Editing a nanobody against a DUF6252 family protein from Salinimicrobium

Target sequence: MRKWVYIIFFTCVGLTSCEKENTEELLESEDLLASQEYFRAKINGKDFEVTDPENMRGFVYPDPRSEIMTFDLIGWREEGDDYEELNFKICFYDGPGIYYTGVTTSVSWADYYKNWDTWFNDPLLEDPGQVVVEEQTENFISGTFQFNAYSYEIESFVYVEGEFKVLLEKSVYED

Starting nanobody (both chains are numbered sequentially): DVQLVESGGGLVQPGGSLRLSCAASESIFRGGRMAWYRQGPGEQRELVAVIAYKGKTNYADSVKGRFTISRDNAKNMVYLLMSNLRPEDTAVYYCNRENYGPWGQGTQVTVSS

Co-folded model of the target and the binder:
Amino acid sequence: MRKWVYIIFFTCVGLTSCEKENTEELLESEDLLASQEYFRAKINGKDFEVTDPENMRGFVYPDPRSEIMTFDLIGWREEGDDYEELNFKICFYDGPGIYYTGVTTSVSWADYYKNWDTWFNDPLLEDPGQVVVEEQTENFISGTFQFNAYSYEIESFVYVEGEFKVLLEKSVYED
Amino acid sequence: DVQLVESGGGLVQPGGSLRLSCAASESIFRGGRMAWYRQGPGEQRELVAVIAYKGKTNYADSVKGRFTISRDNAKNMVYLLMSNLRPEDTAVYYCNRENYGPWGQGTQVTVSS
């Protein structure tokens, strides 16, 4: 389900119908913007591509407990019986730049989930993960990522690398 | 500053039912999968059920067909409906997003005649 920002048409206000034009522009813009989204990766060289725009999401928000600016990024795919998910949480987010995950001094993290198994970007791998935010515009956040991860339960490794361009999920009006 | 609150546990007879609830902070809940875990007496914590953001689910074999995980994204809530409970389901039940700490206090489920 695609999120929409709607401004109701107000014909009763007559000469100041700016809200009507804004509503139509927003609706058209969101359809066009969604068509520009992508989220794709290789996981141990195998393709992971999110084809449904509703299955990729990016959020930039102050953490409600600490107020630390945070960027959450998630992409998932469902194909047949398979479910796969890539997750990132970037703390101390401050716009375009390089962000590391899976270090002992970082609360930022990345993981890969497939069906019942999770691989973590564990600091003990000695290869911190990385999310590079290349651009943040009014509507999009985009960049690349890479990380190594390990599942202690199945004792295996994955290497993940990929790219994203997702709509920024704006806060619902809270006031 | 509580991020996870589990509730709904209790004492039930074999064959009974319970519905567990988990209130999660938005930062834990937003966009991610949620899961229920349990830890029985003297046992390690084990994964019981997982639900993806759009509702796809998976279950441990021991509970498949008896337990149902669900979520309400508008309320940041996750639920576990447990039916046909058995003594071996006795445990403290926790909800979490797997690679995210810390854990809540959990809710005790005791299945005893």

All structures and outcomes here are computed predictions, and real binding may differ.

Round 1 tries S27T and G32R, and ranks far worse than the start. In the binder's CDR1, Ser27 lies against target Tyr61 and Gly32 grazes target Ile74. The variant cannot be placed reliably, so crowding by arginine is only a guess.

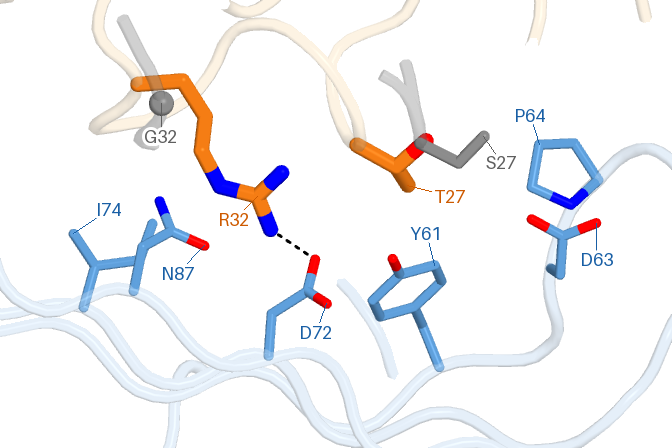
G32R and S27T near target Tyr61 and Ile74, with old side chains gray, new ones orange and target residues blue. The close-ups each come from a single predicted structure, whose polar contacts are dashed; the text counts only contacts that most of the models share.

Round 2 combines G32R, R33S, Y53F and K54Q, and is predicted to bind much worse. The incumbent's Arg33 forms salt bridges with target Glu85 and Asp111, while CDR2's Tyr53 and Lys54 rest on target Trp76. Serine cannot supply that charge, though the variant's uncertain placement leaves the cause open.

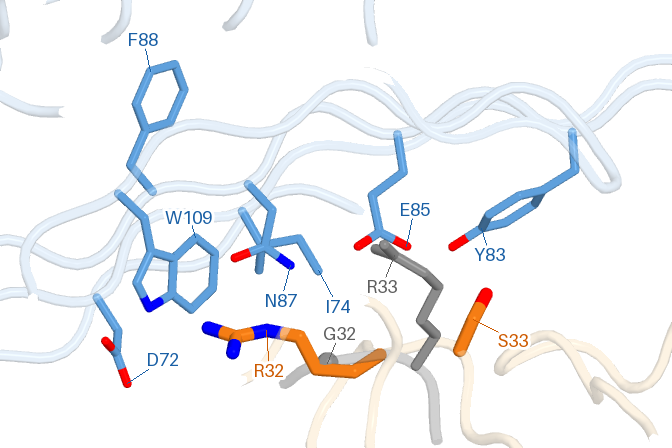
R33S and G32R with target Ile74, Glu85 and Asn87.

Round 3, with S27T, G32L, N58V and Y59F, also ranks far worse and settles into no clear binding mode. Binder Asn58 and, marginally, Tyr59 originally meet target Trp116. A large residue at binder position 32 is again a suspect.

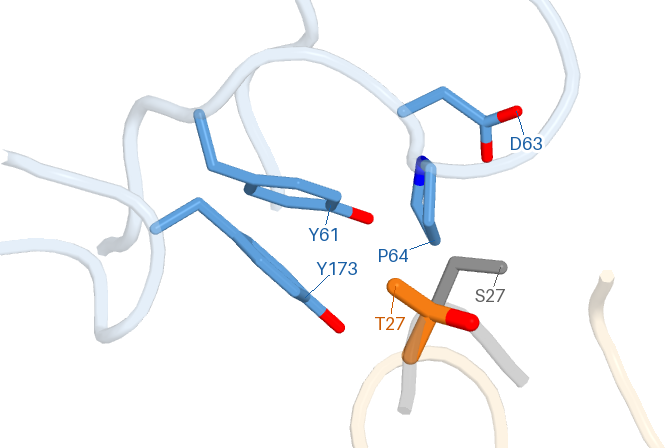
S27T beside target Tyr61, Asp63 and Pro64.

Round 4 brings G31L and E98D, which are predicted to be beneficial and carry forward. Where glycine hardly reached the target, Leu31 sits against its Asp72 and Ile74, plausibly burying more nonpolar surface. In CDR3, the shorter Asp98 gives up glutamate's contacts with target Thr118 and Phe120. Leucine therefore seems the likelier contributor, although neither edit is tested alone.

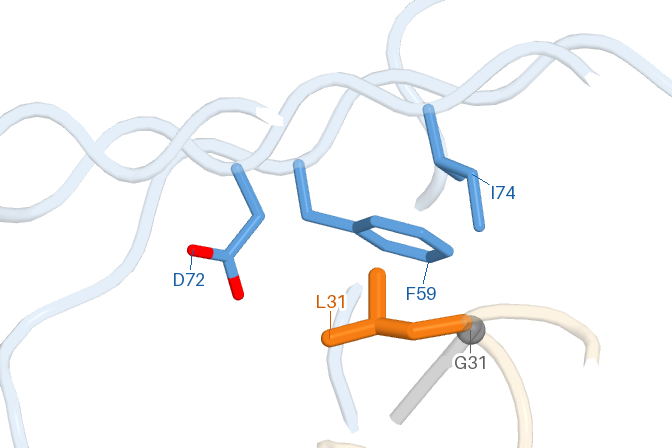
G31L with target Phe59, Asp72 and Ile74.

In round 5, R33K, Y53T, D98Y and Y100A rank far below the incumbent, with no trustworthy pose. Lysine keeps the charge that binder Arg33 offers target Glu85, but not its geometry. The edits at 53 and 100 also remove rings that lie on target Trp76 and Phe120.

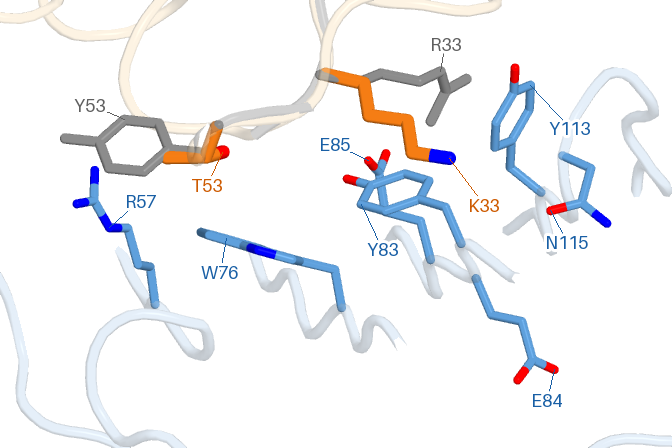
R33K and Y53T laid onto the earlier pose, near target Arg57, Trp76 and Glu85.

Round 6 makes R30L, K54P, T57A and N99G, and this design ranks better, becoming the incumbent. Binder Leu30 covers target Phe59 and Tyr61, where arginine had engaged Phe59 and Ser171. Binder Pro54 trades lysine's salt bridge to target Asp52 for contact with target Trp76 and Tyr83. The pose shifts, and Leu31 now also reaches target Arg57 and Leu73. Nonpolar side chains probably suit these aromatic patches. Binder positions 57 and 99 make no lasting contact before or after.

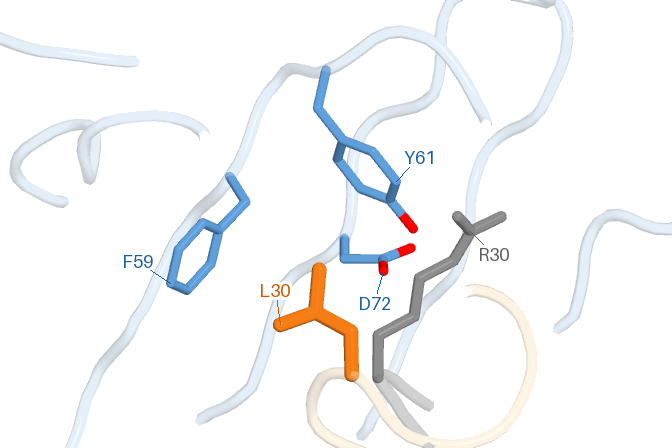
R30L with target Phe59 and Tyr61, the old binder laid onto the new pose.

Round 7's L30F, L31G, Y53W and Y59K are predicted to be strongly deleterious. Binder Phe30 keeps target Phe59 but loses Tyr61, Trp53 still meets target Trp76, and Lys59 has no regular partner. The clearest loss is at 31: leucine nestles among target Arg57, Phe59, Asp72, Leu73 and Ile74, with a backbone hydrogen bond to Asn87, whereas glycine only skims Ile74.

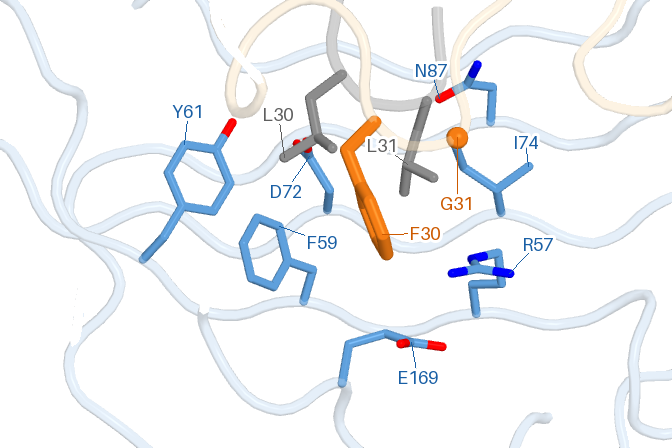
L30F and L31G among target Phe59, Tyr61, Asp72 and Ile74.

Round 8 pairs N58H with Y59F and ranks much worse. Binder Asn58 hydrogen bonds to the backbone of target Asn115 and leans on Trp116. Histidine still engages both, and position 59 remains peripheral, so local contacts explain little. Farther away, binder Leu30 loses target Tyr61 and Leu31 loses target Arg57.

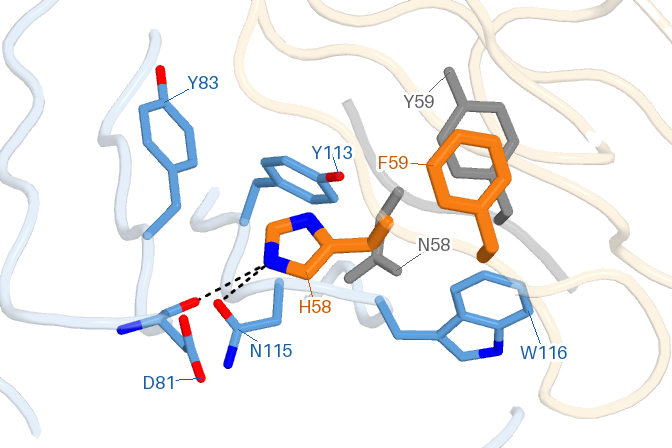
N58H and Y59F near target Asn115 and Trp116.

With R33Y and Y100N, round 9 is predicted to bind far worse, and its placement is unresolved. Tyrosine cannot reproduce binder Arg33's salt bridges to target Glu85 and Asp111, and asparagine removes the ring lying against target Phe120. Either loss could matter.

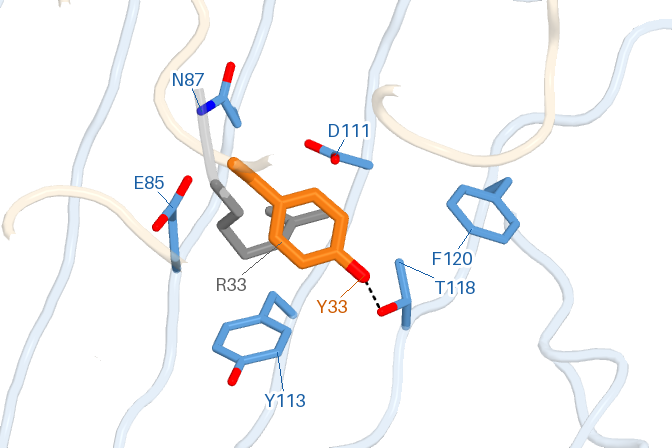
R33Y facing target Glu85, Asp111 and Tyr113.

Round 10 tests S27W and Y53E, which rank far worse. The binder's Trp27 gains contact with target Tyr61, Pro64 and Tyr173, where serine was marginal. Its Glu53 stays on target Trp76 and adds a salt bridge to Arg57. These apparent gains do not explain the result, though the lost tyrosine ring and Leu31's separation from target Leu73 may contribute.

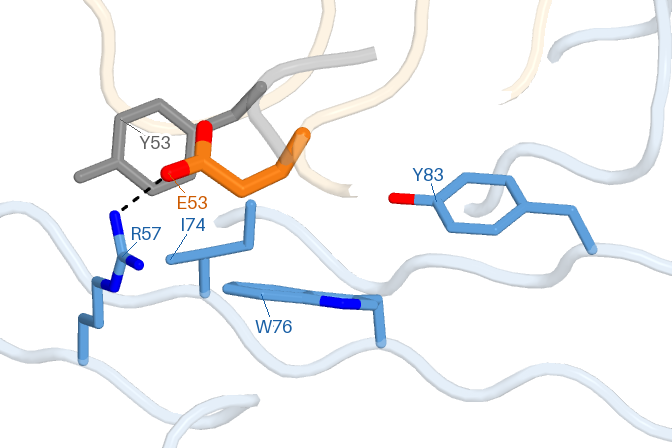
Y53E with target Arg57 and Trp76.

For round 11, P54T and Y100L, the prediction is strongly deleterious. Binder Thr54 keeps target Trp76 but not Tyr83, and Leu100 meets target Tyr152 instead of Phe120. Binder Leu30 also leaves target Phe59 and Tyr61, suggesting that the disturbance spreads into CDR1.

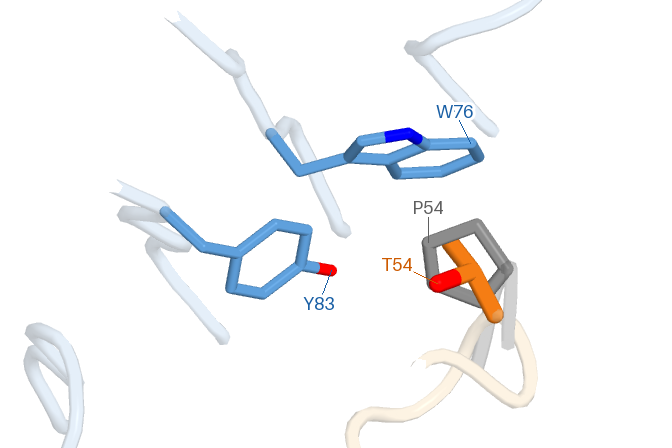
P54T beside target Trp76 and Tyr83.

Round 12 applies L31D, Y59H, R97K and D98L, and ranks far worse without a dependable pose. Aspartate would put a negative charge near target Asp72, in leucine's largely nonpolar seat. The edits also replace binder Arg97 and Asp98, which in the incumbent hydrogen bond to target Asn87 and Thr118 respectively.

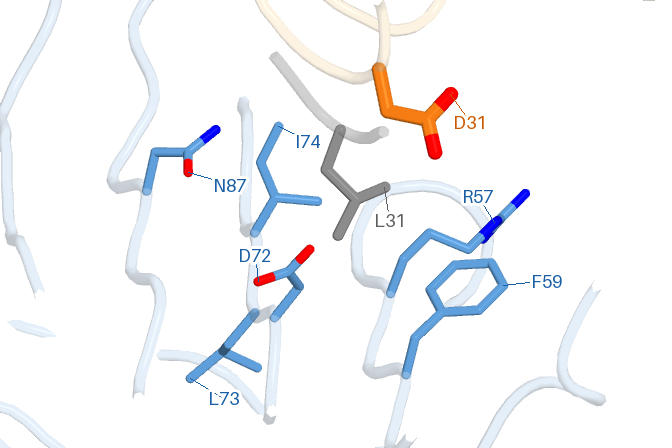
L31D laid onto the earlier pose, among target Phe59, Asp72 and Ile74.

Round 13 introduces G32A and K56H, a pair predicted to bind better and carried forward. Binder position 32 has no persistent target contact either way, and His56 lies against target Tyr83 as lysine did. The contacts do not explain the gain. Alanine might steady the loop, or histidine might fit the aromatic ring better.

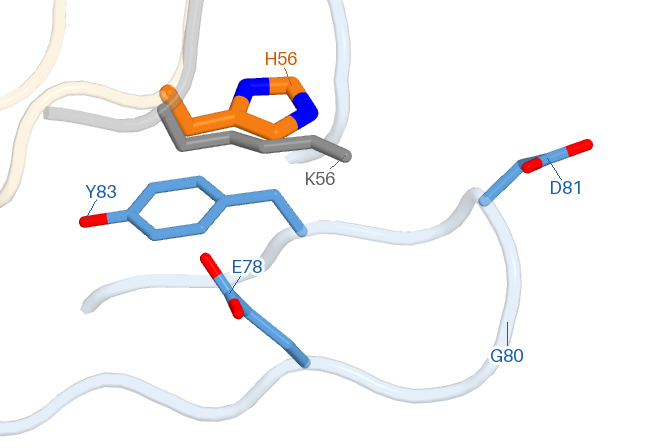
K56H near target Glu78, Asp81 and Tyr83.

Round 14 reverts two positions with L31G and P54K, and ranks much worse. Binder Gly31 only brushes target Ile74 and Asn87. Binder Lys54 gains a hydrogen bond to target Asn55 and keeps Trp76, but lacks proline's contact with Tyr83. Arg97 also loses its bond to target Asn87. This supports leucine and proline jointly, without separating them.

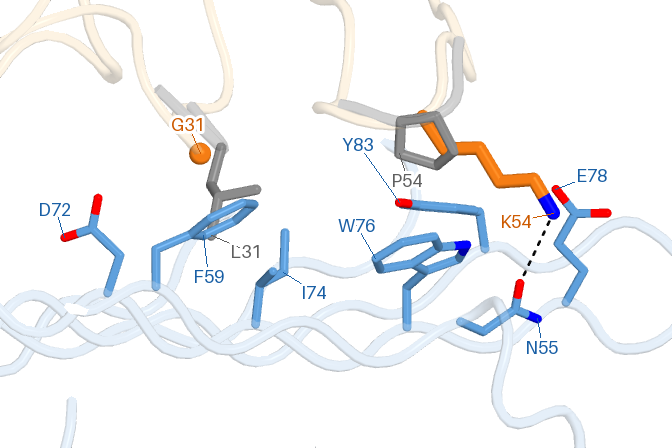
L31G and P54K with target Ile74, Asn55, Trp76 and Tyr83.

In round 15, N58V, Y59M, R97V and D98I are predicted to be highly deleterious, and no convincing complex emerges. The nonpolar side chains at 58, 97 and 98 cannot hydrogen bond to target Asn115, Asn87 and Thr118. That may outweigh removing binder Arg97's charge from beside target Lys89.

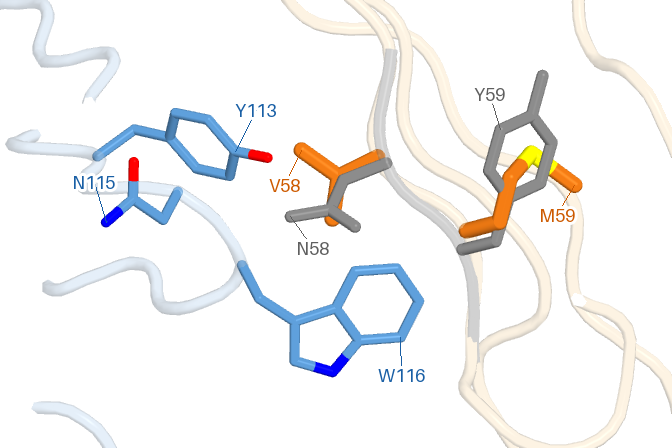
N58V and Y59M laid onto the earlier pose, near target Asn115 and Trp116.

Round 16, H56S with N58G, ranks far worse. Binder Ser56 swaps contact with target Tyr83 for a hydrogen bond to Glu78, while Gly58 loses the bond to target Asn115 and scarcely reaches Trp116. The pose moves and binder Arg33 loses its salt bridge to target Glu85, suggesting that these CDR2 side chains help seat the whole nanobody.

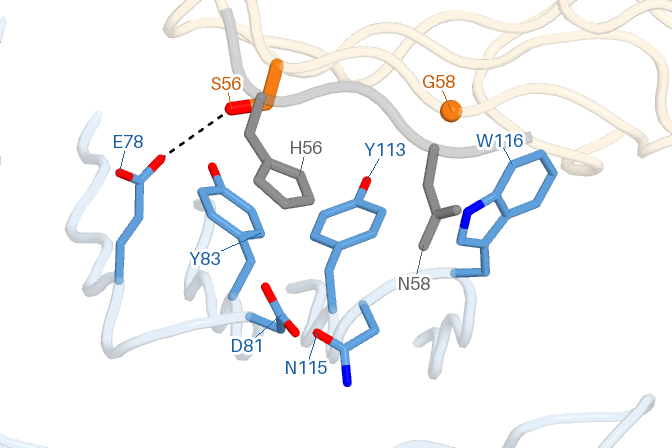
H56S and N58G near target Glu78, Tyr83, Asn115 and Trp116.

The best design is the one from round 13, which ranks far better than the start and has a confidently modelled interface. It carries R30L, G31L, G32A, K54P, K56H, T57A, E98D and N99G.

Its sequence: DVQLVESGGGLVQPGGSLRLSCAASESIFLLARMAWYRQGPGEQRELVAVIAYPGHANYADSVKGRFTISRDNAKNMVYLLMSNLRPEDTAVYYCNRDGYGPWGQGTQVTVSS

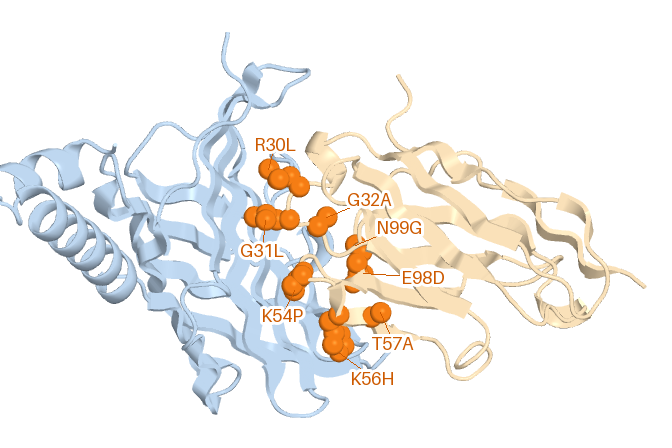
The final complex, target pale blue and binder pale orange, with side chains that differ from the start as orange spheres.

Every round changes several residues, so individual preferences are inferences. The predictions favor nonpolar side chains on the target's exposed strands: binder Leu30 over Phe59 and Tyr61, Leu31 around Phe59, Leu73 and Ile74, and Pro54 against Trp76 and Tyr83. They also favor rings at binder 53 and 56, with tyrosine on target Trp76 and histidine on target Tyr83.

Among polar contacts, they favor binder Arg33 facing target Glu85 and Asp111, Asn58 at target Asn115 and Trp116, Arg97 at target Asn87 and Trp109, and Asp98 at target Thr118. Binder Leu47, Val50 and Ala60 also surround target Trp116, but are never varied.

The predictions argue against glycine or aspartate at binder 31, bulk at 32, and large hydrophobic residues at 98. Every variant replacing binder Ser27, Arg33, Tyr53, Asn58, Tyr59, Arg97 or Tyr100 ranks far worse, so even conservative edits there deserve caution, and an added contact alone is no sign of better predicted binding.